# A minibinder against a bacterial cytochrome c domain-containing protein

The target is a bacterial cytochrome c domain-containing protein: MTRLIYSLIALSGLIAQTGSATELQQGEVRPAAYDARANIPTGLTREKAIRQIPAINPGEYFVPPEVGDIPTSKYGDMVKLGRNIFIDTQHYAKRYVGNGLNCSNCHLQEGRKPFAGPLWAAYPMYPEFRNKTRDVVTYEKRVQDCFRFSMNGIAPTLDSPEIKAITAYSHWLSKGAPINKELPGRGFARLSKPRDPTPVNGEKLYKENCASCHGIDGKGQKFANRGGYMFPPLWGGDSFNHGAGMSSVKDCAQFTKANMPLGKGWTLTDMEAWDVCTYIWLQDRPWDPRFGWFFNIFTPPTGGN

The starting design is a 64-residue minibinder: MTKEAFKAVFSYLVKKKSSDGLKNLLIKAYLAGDKELYEEIITRLKAAAEKDPELKEVYDKYIK

Co-folded model of the target and the binder:
Amino acid sequence: MTRLIYSLIALSGLIAQTGSATELQQGEVRPAAYDARANIPTGLTREKAIRQIPAINPGEYFVPPEVGDIPTSKYGDMVKLGRNIFIDTQHYAKRYVGNGLNCSNCHLQEGRKPFAGPLWAAYPMYPEFRNKTRDVVTYEKRVQDCFRFSMNGIAPTLDSPEIKAITAYSHWLSKGAPINKELPGRGFARLSKPRDPTPVNGEKLYKENCASCHGIDGKGQKFANRGGYMFPPLWGGDSFNHGAGMSSVKDCAQFTKANMPLGKGWTLTDMEAWDVCTYIWLQDRPWDPRFGWFFNIFTPPTGGN
Amino acid sequence: MTKEAFKAVFSYLVKKKSSDGLKNLLIKAYLAGDKELYEEIITRLKAAAEKDPELKEVYDKYIK
Repeated sequence: MTRLIYSLIALSGLIAQTGSATELQQGEVRPAAYDARANIPTGLTREKAIRQIPAINPGEYFVPPEVGDIPTSKYGDMVKLGRNIFIDTQHYAKRYVGNGLNCSNCHLQEGRKPFAGPLWAAYPMYPEFRNKTRDVVTYEKRVQDCFRFSMNGIAPTLDSPEIKAITAYSHWLSKGAPINKELPGRGFARLSKPRDPTPVNGEKLYKENCASCHGIDGKGQKFANRGGYMFPPLWGGDSFNHGAGMSSVKDCAQFTKANMPLGKGWTLTDMEAWDVCTYIWLQDRPWDPRFGWFFNIFTPPTGGN
Repeated sequence: MTKEAFKAVFSYLVKKKSSDGLKNLLIKAYLAGDKELYEEIITRLKAAAEKDPELKEVYDKYIK
């Protein structure tokens, strides 16, 4: 009798210990438990990180539909075109791009990765009223800004196939997401900043952790046999301009914490992400086209007027 | 930008003698409408230029 009672208690204890959170199905949402200081080791080598972005842990974030679920329809054709523009912008939207980037160079896992600007967390938040501008901002307008600034280019018109296709892709990725509800993994990782960042530390960290992929000169590494970058330029004439959100120390640090080094996200401390992004922020890049004419007029030092 | 963060950034750019970095920092302060920061950059660059011919060249190009 006593031996059977201990065996039943042990089985109950084992069942309780194995009773982890239920795996999420497509379109389900789990409340986020996020700690910006948690290290989430990927276990990836640098070579694996280049070719393979780690799968999202089941049950922690919204699960978008799989590529095989794209419908056989005119809608599905636009979704496929949007996906192609997103992963190979250099081929499918070259006339609108002023640098060598593809959208997926930063929106990792084809816009699926939490804390890398996932499209399934952005699209359901639009249209959005902005108090500062007293205007409704559409998702399509935000996509235009990505072409202007992140791609250092010319935005397609709102009714263009390119804008429609990227919007359809984002809409499809968001299937089952709640409207106007901030999902776990939206945007980038939130960070603490316990001290001011320093570019001296940032330069050292960049050389030690980033330069092998992005180059000591920040110019990245192109694919040998196709257009675009295996590792994108972080500054210089072929990178994003000063108008891009990633040109800020904050956005750079928040992206870097979750996603860099590639395949080794969450391994830098919050301050290391701030430090390295201060160094990156100080580097030269194309000026924001909204202000570029001004600096042509004020190239002489007195132009600071 | 906090005063301590500015000092670290400015000292780094001066040590590197980064003409482009100092120009871009000045432009960023101007575009932000931060007149106090803009004038602080000018004042500190002027003082550094009195001690360093390379920084004198940067000062003369962008300030005078």

Residues numbered up to 64 below belong to the binder, and all higher numbers belong to the target. At the start, binder helix 1 lies along target Asp196, Pro199 and Leu282, with Lys16 forming a salt bridge to Glu203. Helix 2 meets the target's acidic Asp284 and its aromatic Trp281, Trp287 and Phe295.

All structures and binding effects here are computed rather than measured. Each round makes one or two swaps in the best design so far, called the reference.

## Helix 2 near Asp284 and Trp287

Round 1 changes asparagine 24 to valine and isoleucine 27 to tyrosine. Asn24 hydrogen-bonds to Asp284 and Trp287, while Ile27 rests against Trp287 and Phe295. Against the reference, this variant is predicted to bind far more weakly. It has no reliable placement on the target, so its contacts cannot be read, and neither swap is kept.

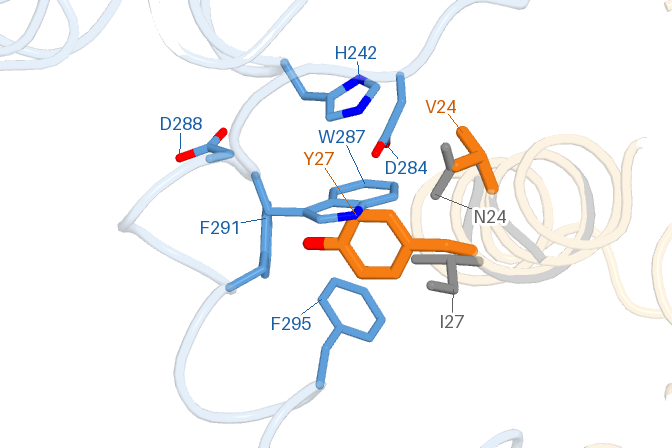
Asparagine 24 to valine and isoleucine 27 to tyrosine, overlaid on the earlier pose near Asp284, Trp287 and Phe295, with old side chains gray, new ones orange and target residues blue. Dashes in these pictures mark polar contacts in a single prediction; the text goes by what most predictions agree on, which may be fewer bonds.

Round 2 changes asparagine 24 to valine alone, removing the amide that bonds to Asp284 and Trp287. The modelled hold is looser, and the swap is dropped. Placement is again uncertain, but losing those hydrogen bonds is a plausible cost. The setback is smaller than in round 1, suggesting that tyrosine added to the trouble there.

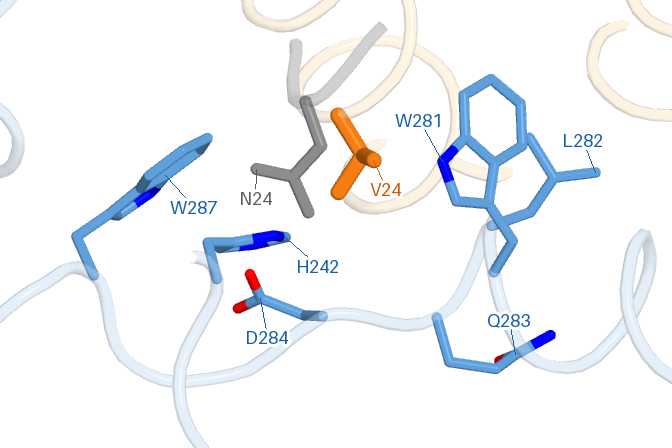
Asparagine 24 to valine, beside target His242, Asp284 and Trp287.

Round 3 changes leucine 26 to phenylalanine, at a position with no stable target contact. Predicted binding is far lower, and the starting design remains the reference. No dependable pose emerges. Contacts do not explain the loss, though the larger ring may disturb the binder's own packing.

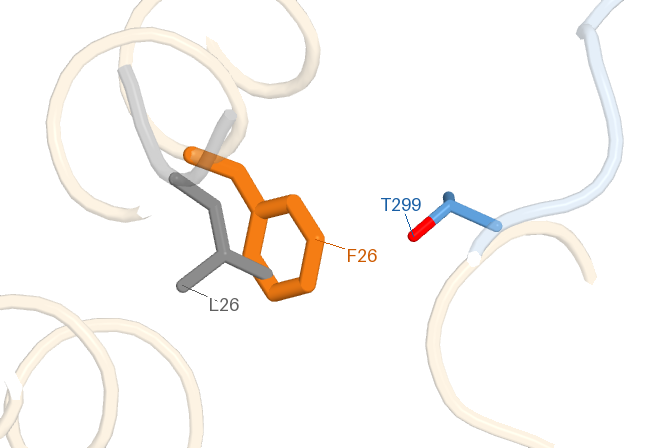
Leucine 26 to phenylalanine, with target Thr299.

## Helix 1 and the amino terminus

Round 4 changes valine 9 to serine and isoleucine 27 to tyrosine. Val9 touches Leu282, and Ile27 touches Trp287 and Phe295. This variant is expected to bind more tightly and becomes the reference.

Ser9 still meets Leu282, while Tyr27 lies against His242, Trp287 and Ile297 and hydrogen-bonds to the Asp288 backbone. The binder shifts, bringing Phe6 onto Trp281 and drawing Asn24 away from Trp287. Tyrosine offers a broad ring with a polar tip, which suits an aromatic patch beside an accessible backbone. Given round 1, it may need the smaller residue at position 9 to settle there, but neither swap can be credited alone.

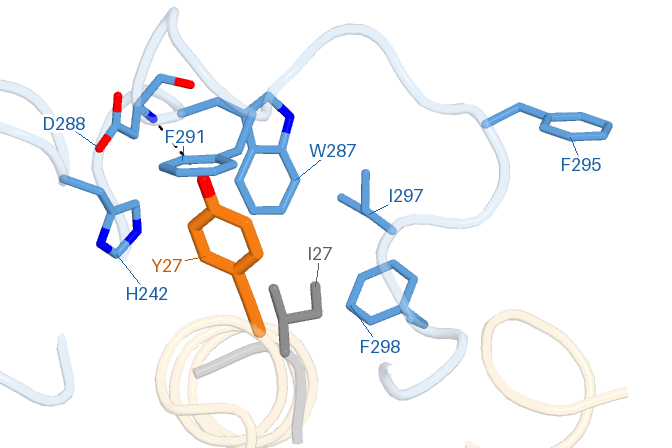
Isoleucine 27 to tyrosine, among target His242, Trp287, Asp288 and Ile297.

Round 5 changes threonine 2 to serine and alanine 49 to glycine. Thr2 touches and hydrogen-bonds to Asp196, whereas Ala49 in helix 3 has no lasting target contact. The computation gives tighter binding, and both swaps carry forward. Ser2 keeps the hydrogen bond through its hydroxyl and Gly49 stays off the target, so the contacts leave this gain unexplained.

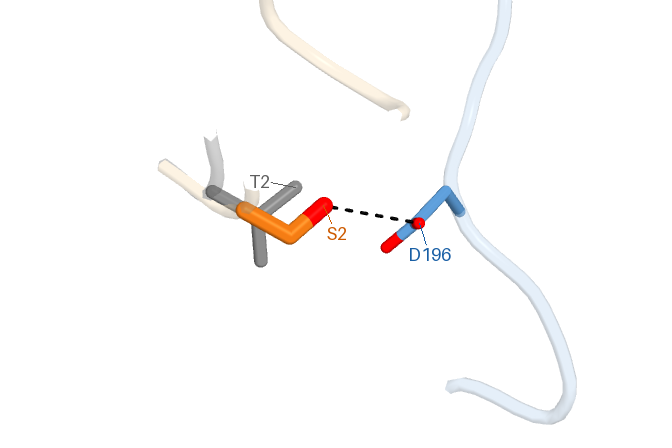
Threonine 2 to serine, beside target Asp196.

Round 6 changes serine 9 to leucine and tyrosine 38 to leucine. Ser9 sits against Leu282, and Tyr38 in helix 3 leans on Pro300 and Pro301. Compared with the reference, the variant is predicted to bind far more weakly and is discarded. It finds no trustworthy pose. Leucine may crowd Leu282, although this round alone cannot separate the swaps.

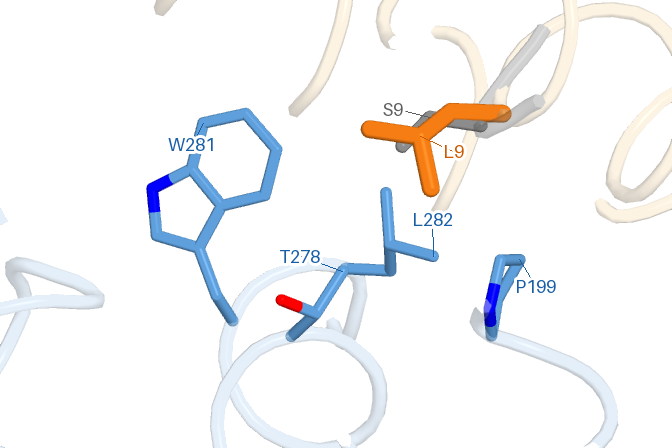
Serine 9 to leucine, near target Pro199, Thr278, Trp281 and Leu282.

## The binder's tyrosines and their neighbours

Round 7 changes tyrosine 27 to valine and tyrosine 38 to arginine. In the current reference, Tyr27 touches His242, Trp287 and Phe295 and bonds to the Asp288 backbone, while Tyr38 meets Pro300 and Pro301. The modelled hold is looser, so both tyrosines stay.

In the shifted pose, Val27 reaches only Trp287, Arg38 finds no regular partner, and Lys23 loses its salt bridge to Asp284. Valine's short reach and lack of a hydroxyl probably matter, though arginine may contribute.

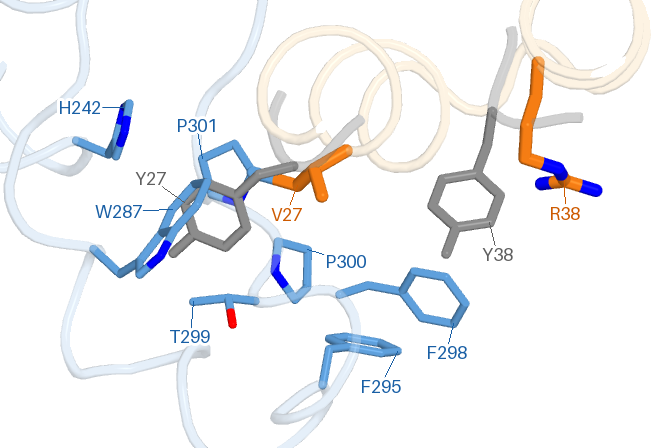
Tyrosine 27 to valine and tyrosine 38 to arginine, with target His242, Trp287, Pro300 and Pro301.

Round 8 changes tyrosine 30 to valine, replacing a ring that spans Phe295, Pro300 and Pro301. Predicted binding is lower, and the swap is set aside. Val30 retains only Phe295, the binder moves, and Tyr38 leaves Pro300. A short, branched side chain likely covers too little of this nonpolar surface.

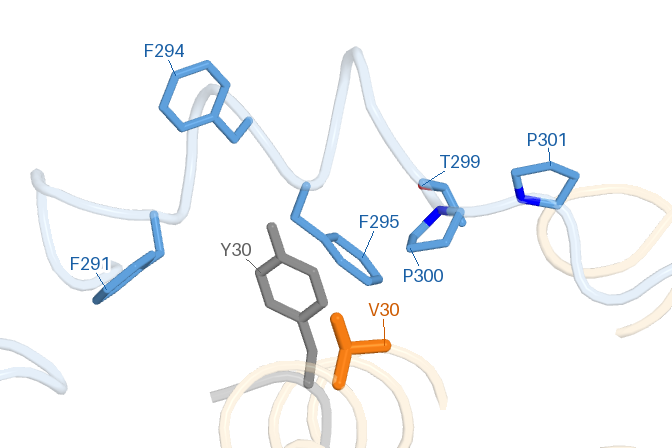
Tyrosine 30 to valine, near target Phe295, Pro300 and Pro301.

Round 9 changes tyrosine 12 to glutamine and tyrosine 27 to glutamine. Tyr12 nestles among Pro199, Val200, Tyr279 and Leu282 and hydrogen-bonds to Glu203. Tyr27 engages His242, Trp287, Phe295 and the Asp288 backbone. The variant is expected to bind much less tightly than the reference, which stands. Its placement is unresolved. Glutamine can hydrogen-bond but presumably cannot replace a ring's packing at one or both sites.

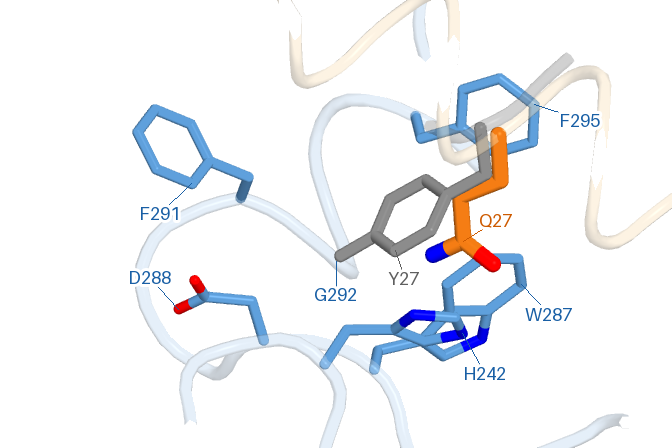
Tyrosine 27 to glutamine, overlaid on the earlier pose near target His242, Trp287 and Asp288.

Round 10 changes leucine 26 to phenylalanine in a reference where Leu26 just grazes Phe295. The computation gives weaker binding, and leucine stays. Phe26 makes no consistent target contact. As the pose shifts, Leu31 gains Phe295, but Tyr27 loses His242 and its Asp288 bond, and Tyr38 loses Pro300. As in round 3, the extra bulk may act indirectly, unsettling the residues that do face the target.

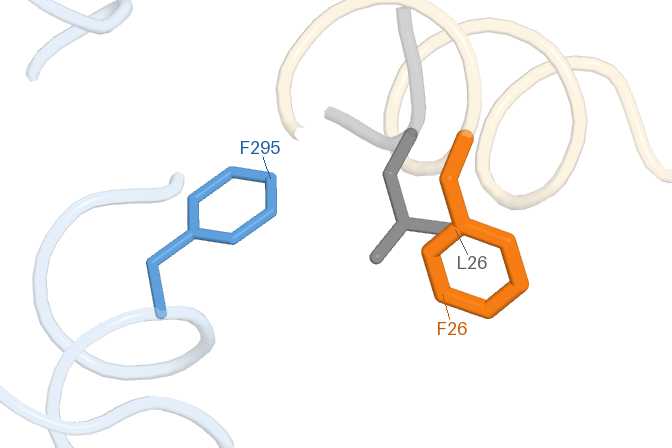
Leucine 26 to phenylalanine, with target Phe295.

## Helix 2 along Trp281 and Asp284

Round 11 changes asparagine 24 to aspartate and lysine 28 to leucine. Asn24 now touches His242 and bonds to Asp284, while Lys28 lies along Trp281 and bonds to its backbone. Against the reference, predicted binding is far weaker, and both swaps are dropped. There is no reliable pose to inspect. Aspartate would put a negative charge beside Asp284 and leucine cannot make lysine's hydrogen bond, so either could be responsible.

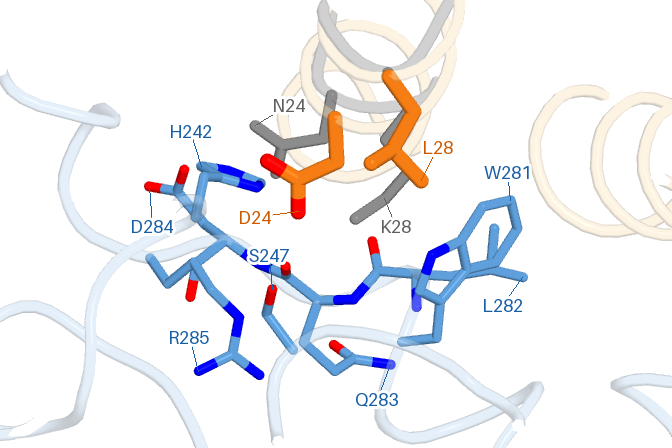
Asparagine 24 to aspartate and lysine 28 to leucine, overlaid on the earlier pose near target His242, Trp281 and Asp284.

Round 12 changes aspartate 20 to phenylalanine and leucine 31 to serine. Asp20 touches the like-charged Asp284, and Leu31 rests on Phe291. The modelled hold is far looser, leaving the reference unchanged. The binder cannot be placed with confidence. Any relief of charge repulsion may be outweighed by an awkward ring at position 20 or lost nonpolar contact at position 31.

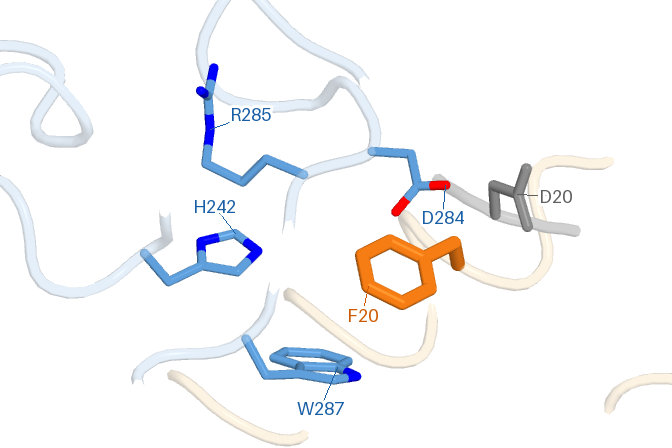
Aspartate 20 to phenylalanine, near target Asp284, Arg285 and Trp287.

Round 13 changes asparagine 24 to valine and isoleucine 41 to leucine. Asn24 contacts His242 and hydrogen-bonds to Asp284, while Ile41 in helix 3 has no stable target partner. Predicted binding is higher, and this variant becomes the reference.

Val24 fits against His242, Leu282 and Asp284, and Leu41 stays off the target. Met1 gains Pro197 and Leu25 gains Leu282, while Lys28 gives up its bond to the Trp281 backbone. Compare round 2, where valine displaced an asparagine that also bonded to Trp287. That bond disappears in round 4, so valine may now cost less while adding nonpolar packing. Leu41 could also be helping from within the binder.

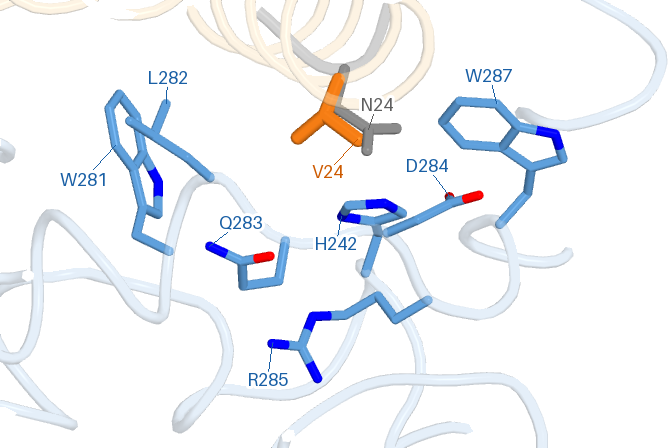
Asparagine 24 to valine, among target His242, Leu282 and Asp284.

## The contacts around Leu282 and Pro300

Round 14 changes serine 9 to isoleucine and lysine 28 to leucine. Ser9 touches Leu282, while Lys28 lies on Trp281 and now hydrogen-bonds to His242 and the Ser247 backbone. The variant is expected to bind much less tightly and is not kept. No convincing pose appears. Crowding at position 9 would echo round 6, and lost lysine bonds would echo round 11, but neither cause is isolated.

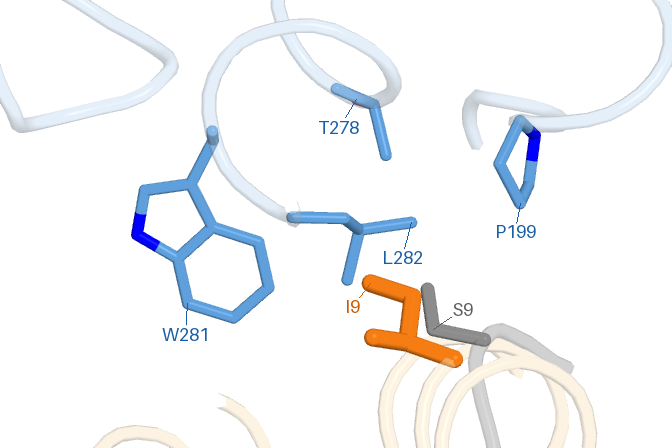
Serine 9 to isoleucine, near target Pro199, Thr278, Trp281 and Leu282.

Round 15 changes tyrosine 38 to leucine alone, replacing a ring that touches Pro300. The computation gives tighter binding, and the swap is kept. Leu38 has no persistent target contact, so direct contacts do not explain the gain. The result makes Leu9 the likelier culprit in round 6, although the surrounding sequence has since changed.

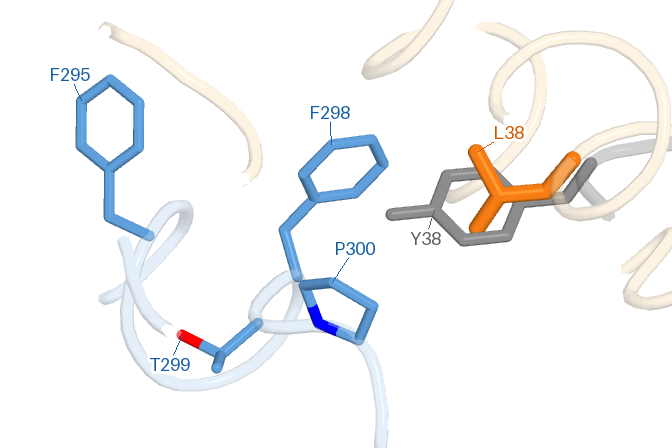
Tyrosine 38 to leucine, near target Phe295, Phe298 and Pro300.

## What this target wants from a binder

The round 15 variant is the best overall, with a confidently modelled interface and far stronger predicted binding than the start: MSKEAFKASFSYLVKKKSSDGLKVLLYKAYLAGDKELLEELITRLKAAGEKDPELKEVYDKYIK

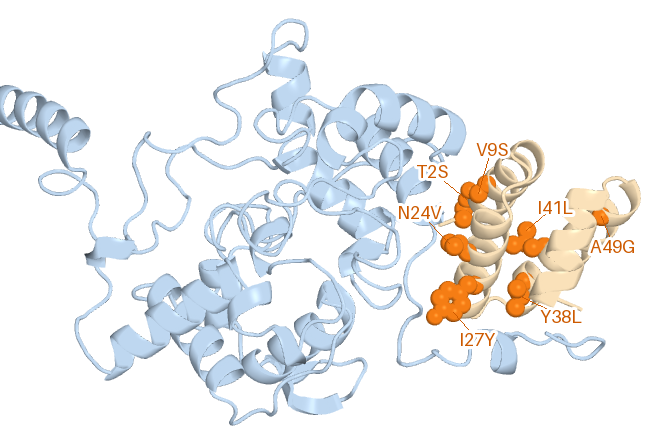
The final complex, with the target pale blue, the binder pale orange and side chains that differ from the start as orange spheres.

The retained swaps give Ser2, Ser9, Val24, Tyr27, Leu38, Leu41 and Gly49. The predictions favor tyrosines at positions 12 and 27, whose rings pack near Pro199 and Trp287 while they hydrogen-bond to Glu203 and the Asp288 backbone. Nonpolar Phe6, Leu13, Val24 and Leu25 cover the Trp281 and Leu282 patch, and Tyr30 and Leu31 extend the contact to Ile297 and Phe291. Lys16 and Lys23 pair with acidic Glu203 and Asp284, Ser2 bonds to Asp196, and Lys28 supplies both packing and hydrogen bonds.

The predictions disfavor phenylalanine at position 26 and valine at position 30. Paired swaps also argue, less firmly, against bulk at position 9, a negative charge at 24, leucine at 28, and phenylalanine at 20 combined with serine at 31. Position 38 needs no ring in the final design. Valine at 24 is favored only in the later sequence and pose, so a swap is worth revisiting once its surroundings change.